Side-chain changes in a minibinder against a Cyanovirin-N domain-containing protein

The target is a Cyanovirin-N domain-containing protein from the fungal order Pleosporales.

Target sequence: MSDTTDSHTMYTPTTTASEHTLPGTLSDYYYPEREEAVPAQIPRHGCTYILRATSCDDDSVLTLVNGSVVLAARDTTHGSIYWECVETQGWLGWRNCSSNRFLCHDGNGRLKCTAELGSGWRQFTVTPVPKGGYVMQMLDWWTLRPVVVDPEAGLRKLGRNGDKLSEGVVWEFIKVKP

Starting sequence of the 69-residue helical minibinder: SLEALVRAAEIILASKSPEERRKNLKKLLRNVRENSTDPQIYVELLQAVMKIAKARGLKEEVKEIFKEV

The predicted pose of the binder on its target:
């Protein structure tokens, strides 16, 4: 047993009872603090989420804009912010609800949204962090690497080999109505 | 268990036949991937396999096998 086999609580998505919050109506806007203040929920297979990057100052969410995966303000004018969680063989995947393609990486750490089910580097785990929220990691060969922001290369790179979980973007998964 | 899977990998990679190593390692990894719901165990197995492979001078062979799984 060489390295940290027990330093992370990695969630295999086993059911936690879902709190049925039905966003997407104007009445739900009356309770923005409830949606924003609801503690991050474990993503569940079949549910759709907005993935908010809480470790950034600008309230950015994971967005697909003209085929590119970016962090952008929560604005649906030019991008799709809705991601369906799809679990396969214990791994989480994120299907963009507009493109019907999966969030993936290209083997060089760049995030893309081009994969189909059953192919590509599209395997995620989520790990809760003490201050609330989750860090996402992706399978890259034989290593889990966190999703990070690279100041020089943009907002869609995986971390380098050896990056710590603490360097990952912290995500909140905001459930939207089915 | 992970320990049993690592022992199986050690036996597989000790074979002197590259064709047997490739065939049997792919079978082991596919079986674990298809029958495991715990990604952490799978990743730990891959890391152990690569460690064994490096010690035996088989790193590039095993990396190619990982592509095929």

The site comprises target residues W91, Q123, T125, L139, T143 and L144 in strands, and Q89, G90, W141 and W142 in loops. Its three tryptophans offer broad, largely nonpolar surfaces, which the starting binder meets with helices 3 and 4.

All structures and outcomes here are computed predictions, with nothing measured in a laboratory. Every change is to the binder, and each design is built on and compared with the baseline, meaning the best sequence so far.

Design 1. S36->L + V43->M. In the starting binder, S36 of helix 2 grazes target Q89, and V43 of helix 3 rests against target W91 and L144. The design ranks far worse and is set aside. It has no reliable placement on the target, so its contacts are unknown. Methionine may be too long for the space valine fills, but the leucine could also be responsible.

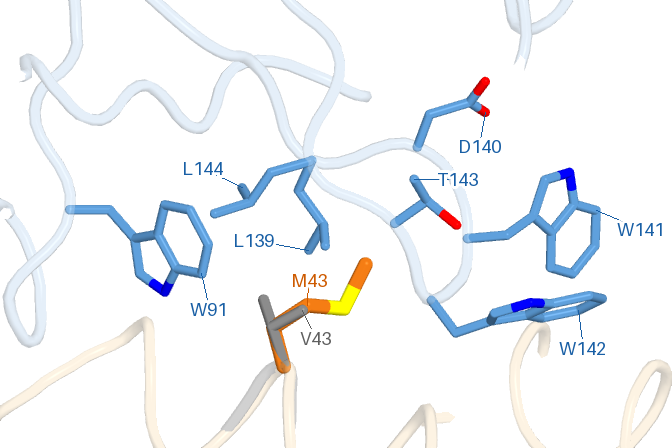
V43->M, overlaid on the baseline pose near target W91 and L144, with the old side chain gray, the new one orange and target residues blue. Each close-up shows one of several predicted models, with close polar atoms joined by dashes; a bond that most other predictions lack is treated as absent in the text.

Design 2. L46->A + M50->L. Both original residues lie in helix 3 and press against target W142. Computed binding goes down sharply, and neither change is kept. No dependable pose emerges. Alanine removes most of one side chain, and leucine is shorter and more branched than methionine, so the pair plausibly leaves the tryptophan poorly covered.

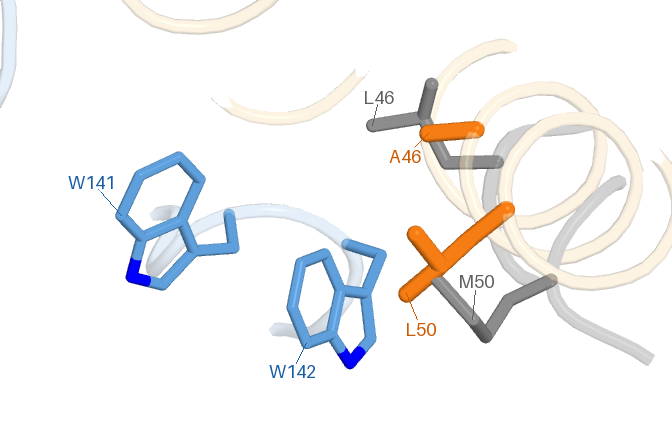
L46->A + M50->L beside target W141 and W142.

Design 3. R33->Y + T37->S + P39->Y. R33 in helix 2 lightly touches target Q89 and Q123, and T37 in the following loop brushes target Q89 and G90. P39 in helix 3 sits against target G90, W91 and T125. The predicted effect is strongly negative, and the baseline stands. The binder's position becomes uncertain. A bulky tyrosine may fit poorly in place of a compact proline, though the three changes cannot be separated.

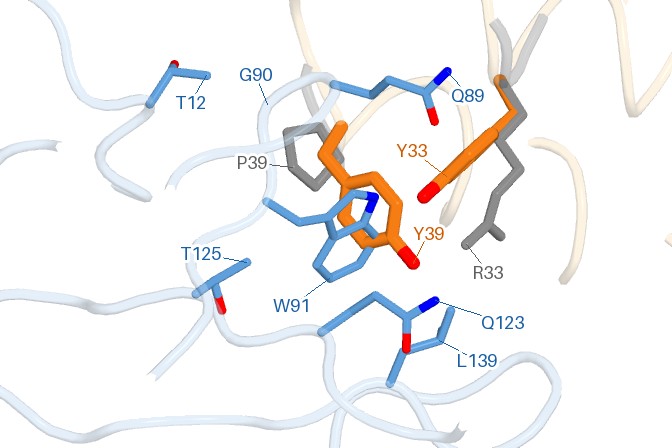
R33->Y + P39->Y, overlaid on the baseline pose near target Q89, G90, W91, Q123 and T125.

Design 4. Q40->W + K51->L. Within helix 3, Q40 just reaches target L144, while K51 has no consistent target contact. The modelled interface deteriorates severely, and both changes are dropped. With no trustworthy pose, contacts cannot explain the loss. Both changes put hydrophobic groups at probably exposed positions, which may disfavor the original arrangement.

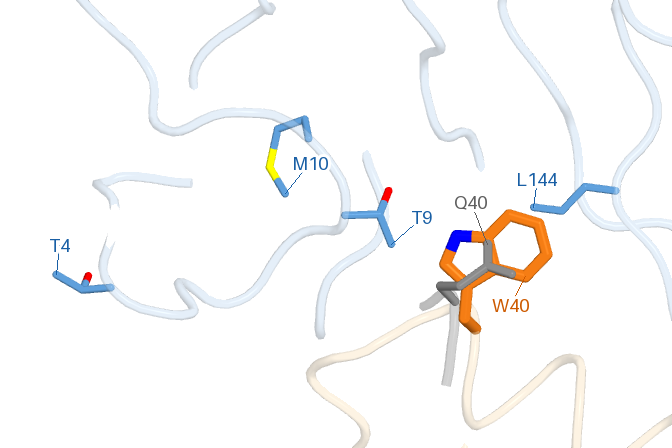
Q40->W with target T4, T9, M10 and L144.

Design 5. V43->E + K67->L. V43 lies against target W91 and L144, and K67 of helix 4 against target W141. The modelled interaction gets much weaker, so the starting binder remains the baseline. The prediction settles on no clear pose. Burying a charged glutamate between nonpolar side chains would be costly, although losing the long lysine may matter too.

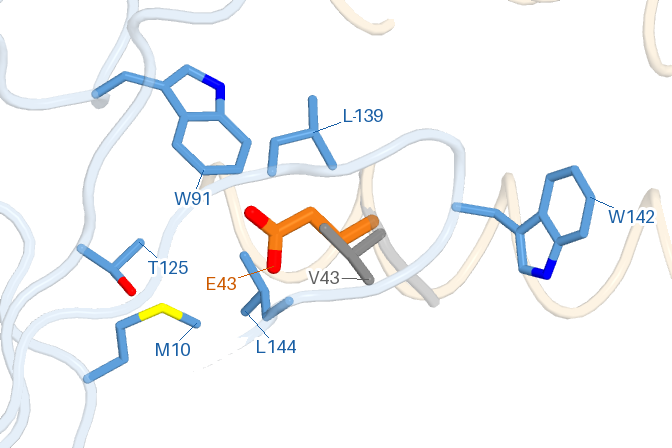
V43->E, overlaid on the baseline pose among target W91, L139, W142 and L144.

Design 6. R33->Q + F66->I. R33 makes glancing contact with target Q89 and Q123, and F66 of helix 4 leans on target W141 and W142. This design ranks better and becomes the baseline. Binder Q33 keeps the same light contacts, while I66 meets only target W141. The contacts do not explain the gain, which might come from removing a charge at the rim or from a smaller side chain in helix 4.

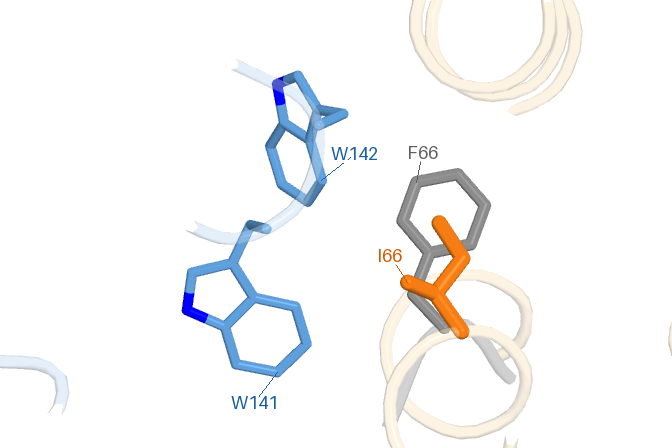
F66->I next to target W141 and W142.

Design 7. E34->T + Q40->W. E34 in helix 2 skims target Q89, as Q40 does target L144. Computed binding goes down, and the pair is discarded. Binder W40 now lies firmly against target L144, but the pose shifts. Accommodating the large ring may disturb the fit elsewhere, or threonine, a poorer helix former than glutamate, may unsettle helix 2.

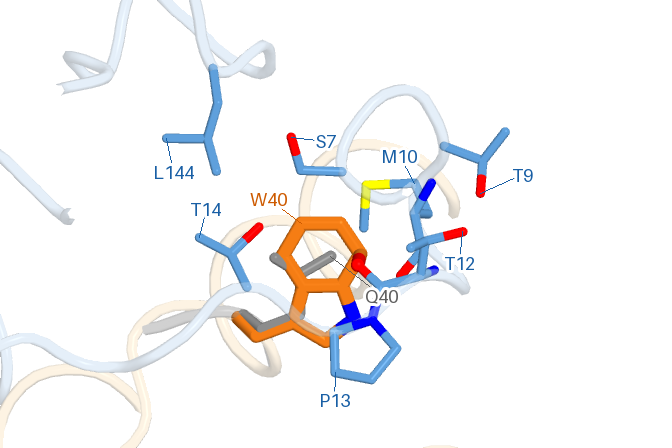
Q40->W near target M10 and L144, with the baseline binder overlaid on the new pose.

Design 8. P18->A + I66->F. P18 in helix 2 makes no lasting target contact, and I66 rests on target W141. The predicted effect is about neutral, and the baseline keeps P18 and I66. The restored phenylalanine again reaches both target W141 and W142, without evident benefit. This suggests that position 66 accepts either residue and that R33->Q contributes to the gain in design 6, provided P18->A masks nothing.

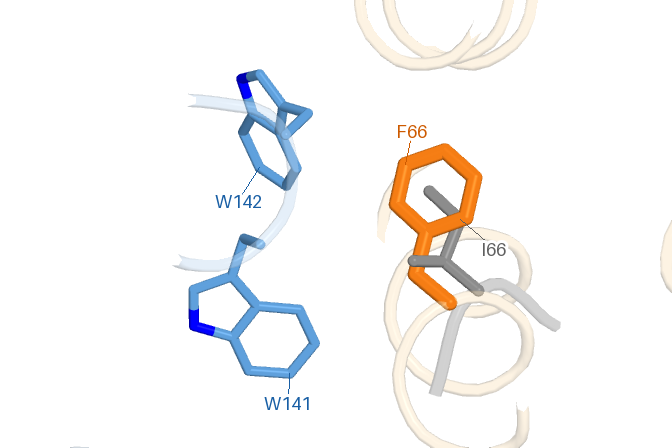
I66->F alongside target W141 and W142.

Design 9. S36->A + M50->Y. S36 has a faint contact with target Q89, and M50 lies on target W142. The modelled interface deteriorates greatly, leaving the baseline in place. Binder A36 and Y50 keep those same contacts, so no lost partner accounts for the result. One possibility is that a rigid tyrosine cannot mold itself to the tryptophan as flexible methionine does.

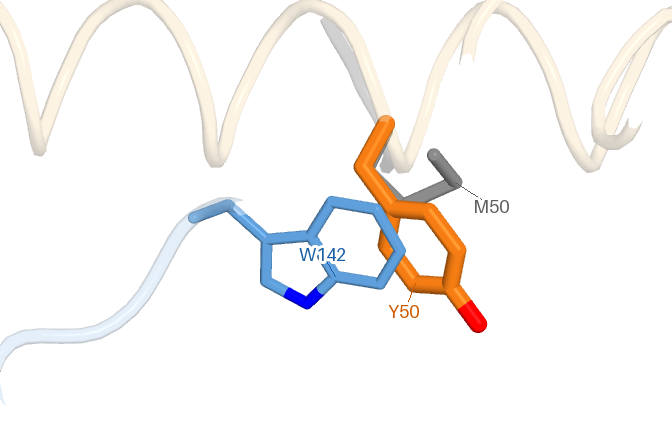
M50->Y with target W142.

Design 10. T37->G + Q40->H. In the current baseline, loop residue T37 has no persistent target contact, and Q40 only brushes target L144. The modelled interaction gets stronger, and both changes are carried forward. Binder G37 now grazes target Q89 and G90, and H40 lightly meets target T125 and L144. Glycine may let the loop turn closer to the target, while histidine may suit the rim through its moderate size and polarity. Neither change is tested alone.

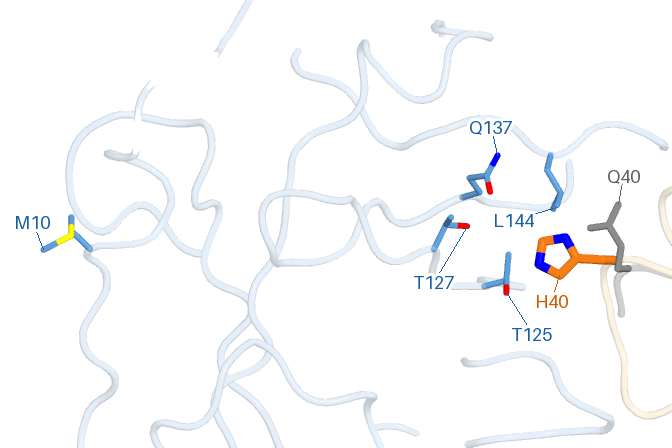
Q40->H among target M10, T125, T127, Q137 and L144.

Design 11. P39->V + K63->W. P39 is seated on target G90 and W91, and K63 of helix 4 lies along target W141 and W142. The result ranks far worse and is not retained. The binder adopts a different pose, in which V39 adds target T125 to its contacts and W63 reaches only target W141. Proline's rigidity or lysine's reach across both tryptophans may help hold the baseline orientation.

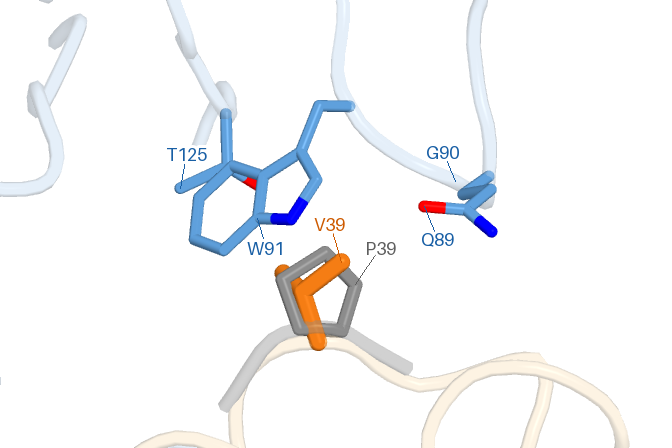
P39->V near target Q89, G90, W91 and T125, with the baseline binder overlaid on the new pose.

Design 12. G37->S + V43->W. G37 touches target Q89 and G90 lightly, while V43 nestles against target W91 and L144. There is a large drop in computed binding, and the baseline is unchanged. The binder cannot be placed with confidence. Tryptophan probably overfills the valine's space, and serine may restrict the loop.

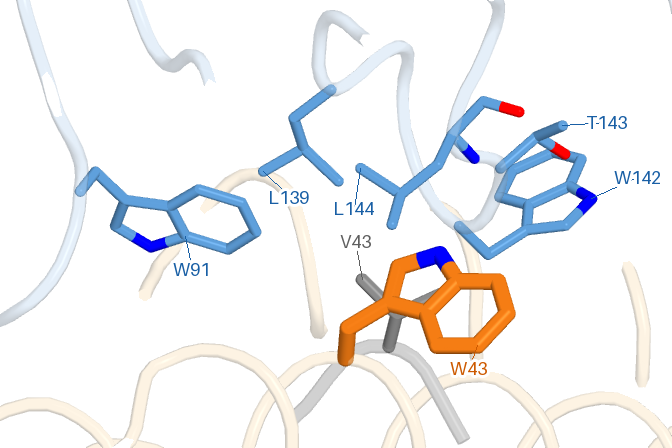
V43->W among target W91, L139, W142, T143 and L144.

Design 13. E34->H + Y42->L. E34 has marginal contact with target Q89, as does Y42 of helix 3 with target W91 and L139. The predicted effect is negative, and neither change is adopted. Binder H34 lies against target Q89 and hydrogen-bonds to it, while L42 retains only a light touch on target W91. A hydrogen bond at the rim competes with water and may be worth too little to offset losing the tyrosine.

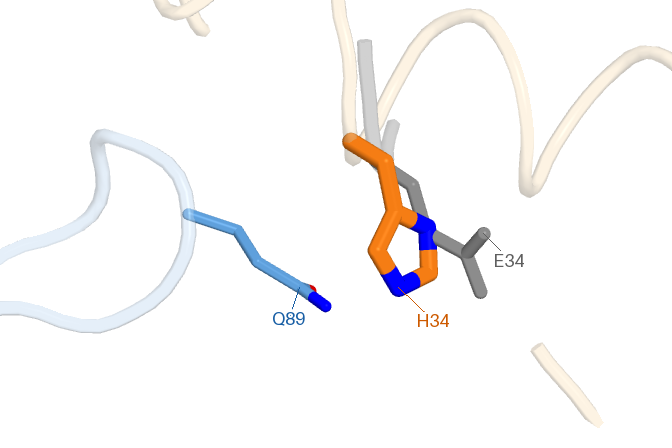
E34->H beside target Q89.

Design 14. Y42->W + K63->F. Y42 skims target W91 and L139, and K63 spans target W141 and W142. The modelled interaction gets weaker, so the baseline holds. Binder W42 presses on target W91 and L139, F63 keeps both of the lysine's partners, and H40 settles onto target L144. However, binder V43 loses its packing against target W91. The larger ring at position 42 may displace a contact more valuable than those it adds, although K63->F could share the blame.

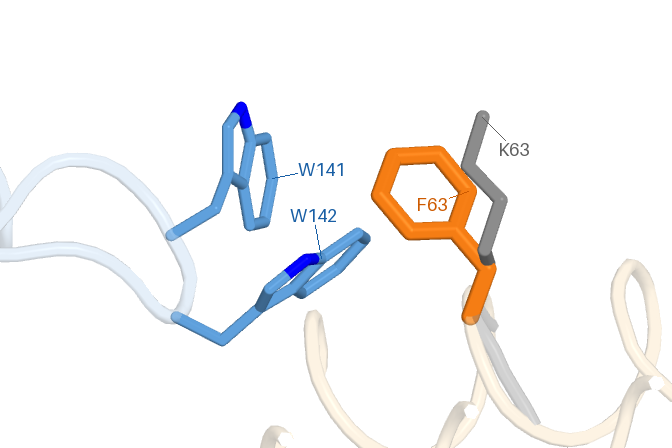
K63->F near target W141 and W142, with the baseline binder overlaid on the new pose.

Design 15. V49->T + K59->F + K67->R. Neither V49 in helix 3 nor K59 in helix 4 contacts the target consistently, whereas K67 rests on target W141. The modelled interface improves, and all three changes are kept. Binder F59 gains packing against target W142, R67 stays on target W141, and T49 still has no regular partner on the target. Added aromatic cover for target W142 is a plausible cause, but no design isolates it.

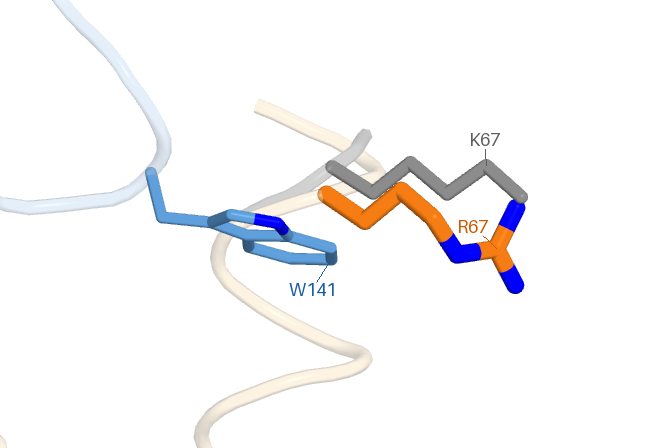
K67->R next to target W141.

Design 15 is the best overall. It ranks far better than the starting binder, has a confidently predicted interface, and carries R33->Q + T37->G + Q40->H + V49->T + K59->F + F66->I + K67->R.

Final sequence: SLEALVRAAEIILASKSPEERRKNLKKLLRNVQENSGDPHIYVELLQATMKIAKARGLFEEVKEIIREV

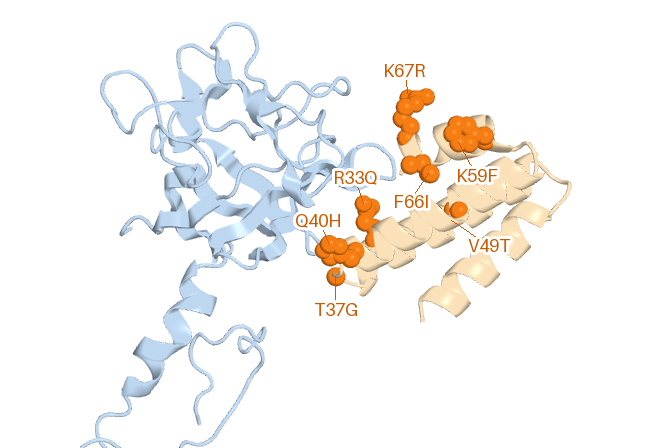
The whole final complex, with the target pale blue, the binder pale orange and side chains that differ from the start shown as orange spheres.

The predictions favor a binder that fits closely around the target's three tryptophans at this site. In helix 3, compact nonpolar residues suit target W91: binder P39 also meets target G90, and V43 also meets target L144. Binder L46, Q47 and M50 cover target W142, with Q47 hydrogen-bonding to its backbone. In helix 4, aromatic F59 adds to that cover, while long, positively charged side chains lie against the rings, K63 on target W141 and W142 and R67 on target W141. Binder position 66 appears to accept isoleucine or phenylalanine. At the rim, the favored combination is neutral Q33, flexible G37 and medium-sized, polar H40.

The predictions disfavor designs with a larger or charged residue at binder position 43, replacements for P39, L46, M50 or Y42, tryptophan at 40, or an aromatic residue at 63. Each of these comes with other changes, so individual blame remains an inference. Extra contacts alone do not ensure stronger predicted binding, particularly when the pose moves or existing packing is lost.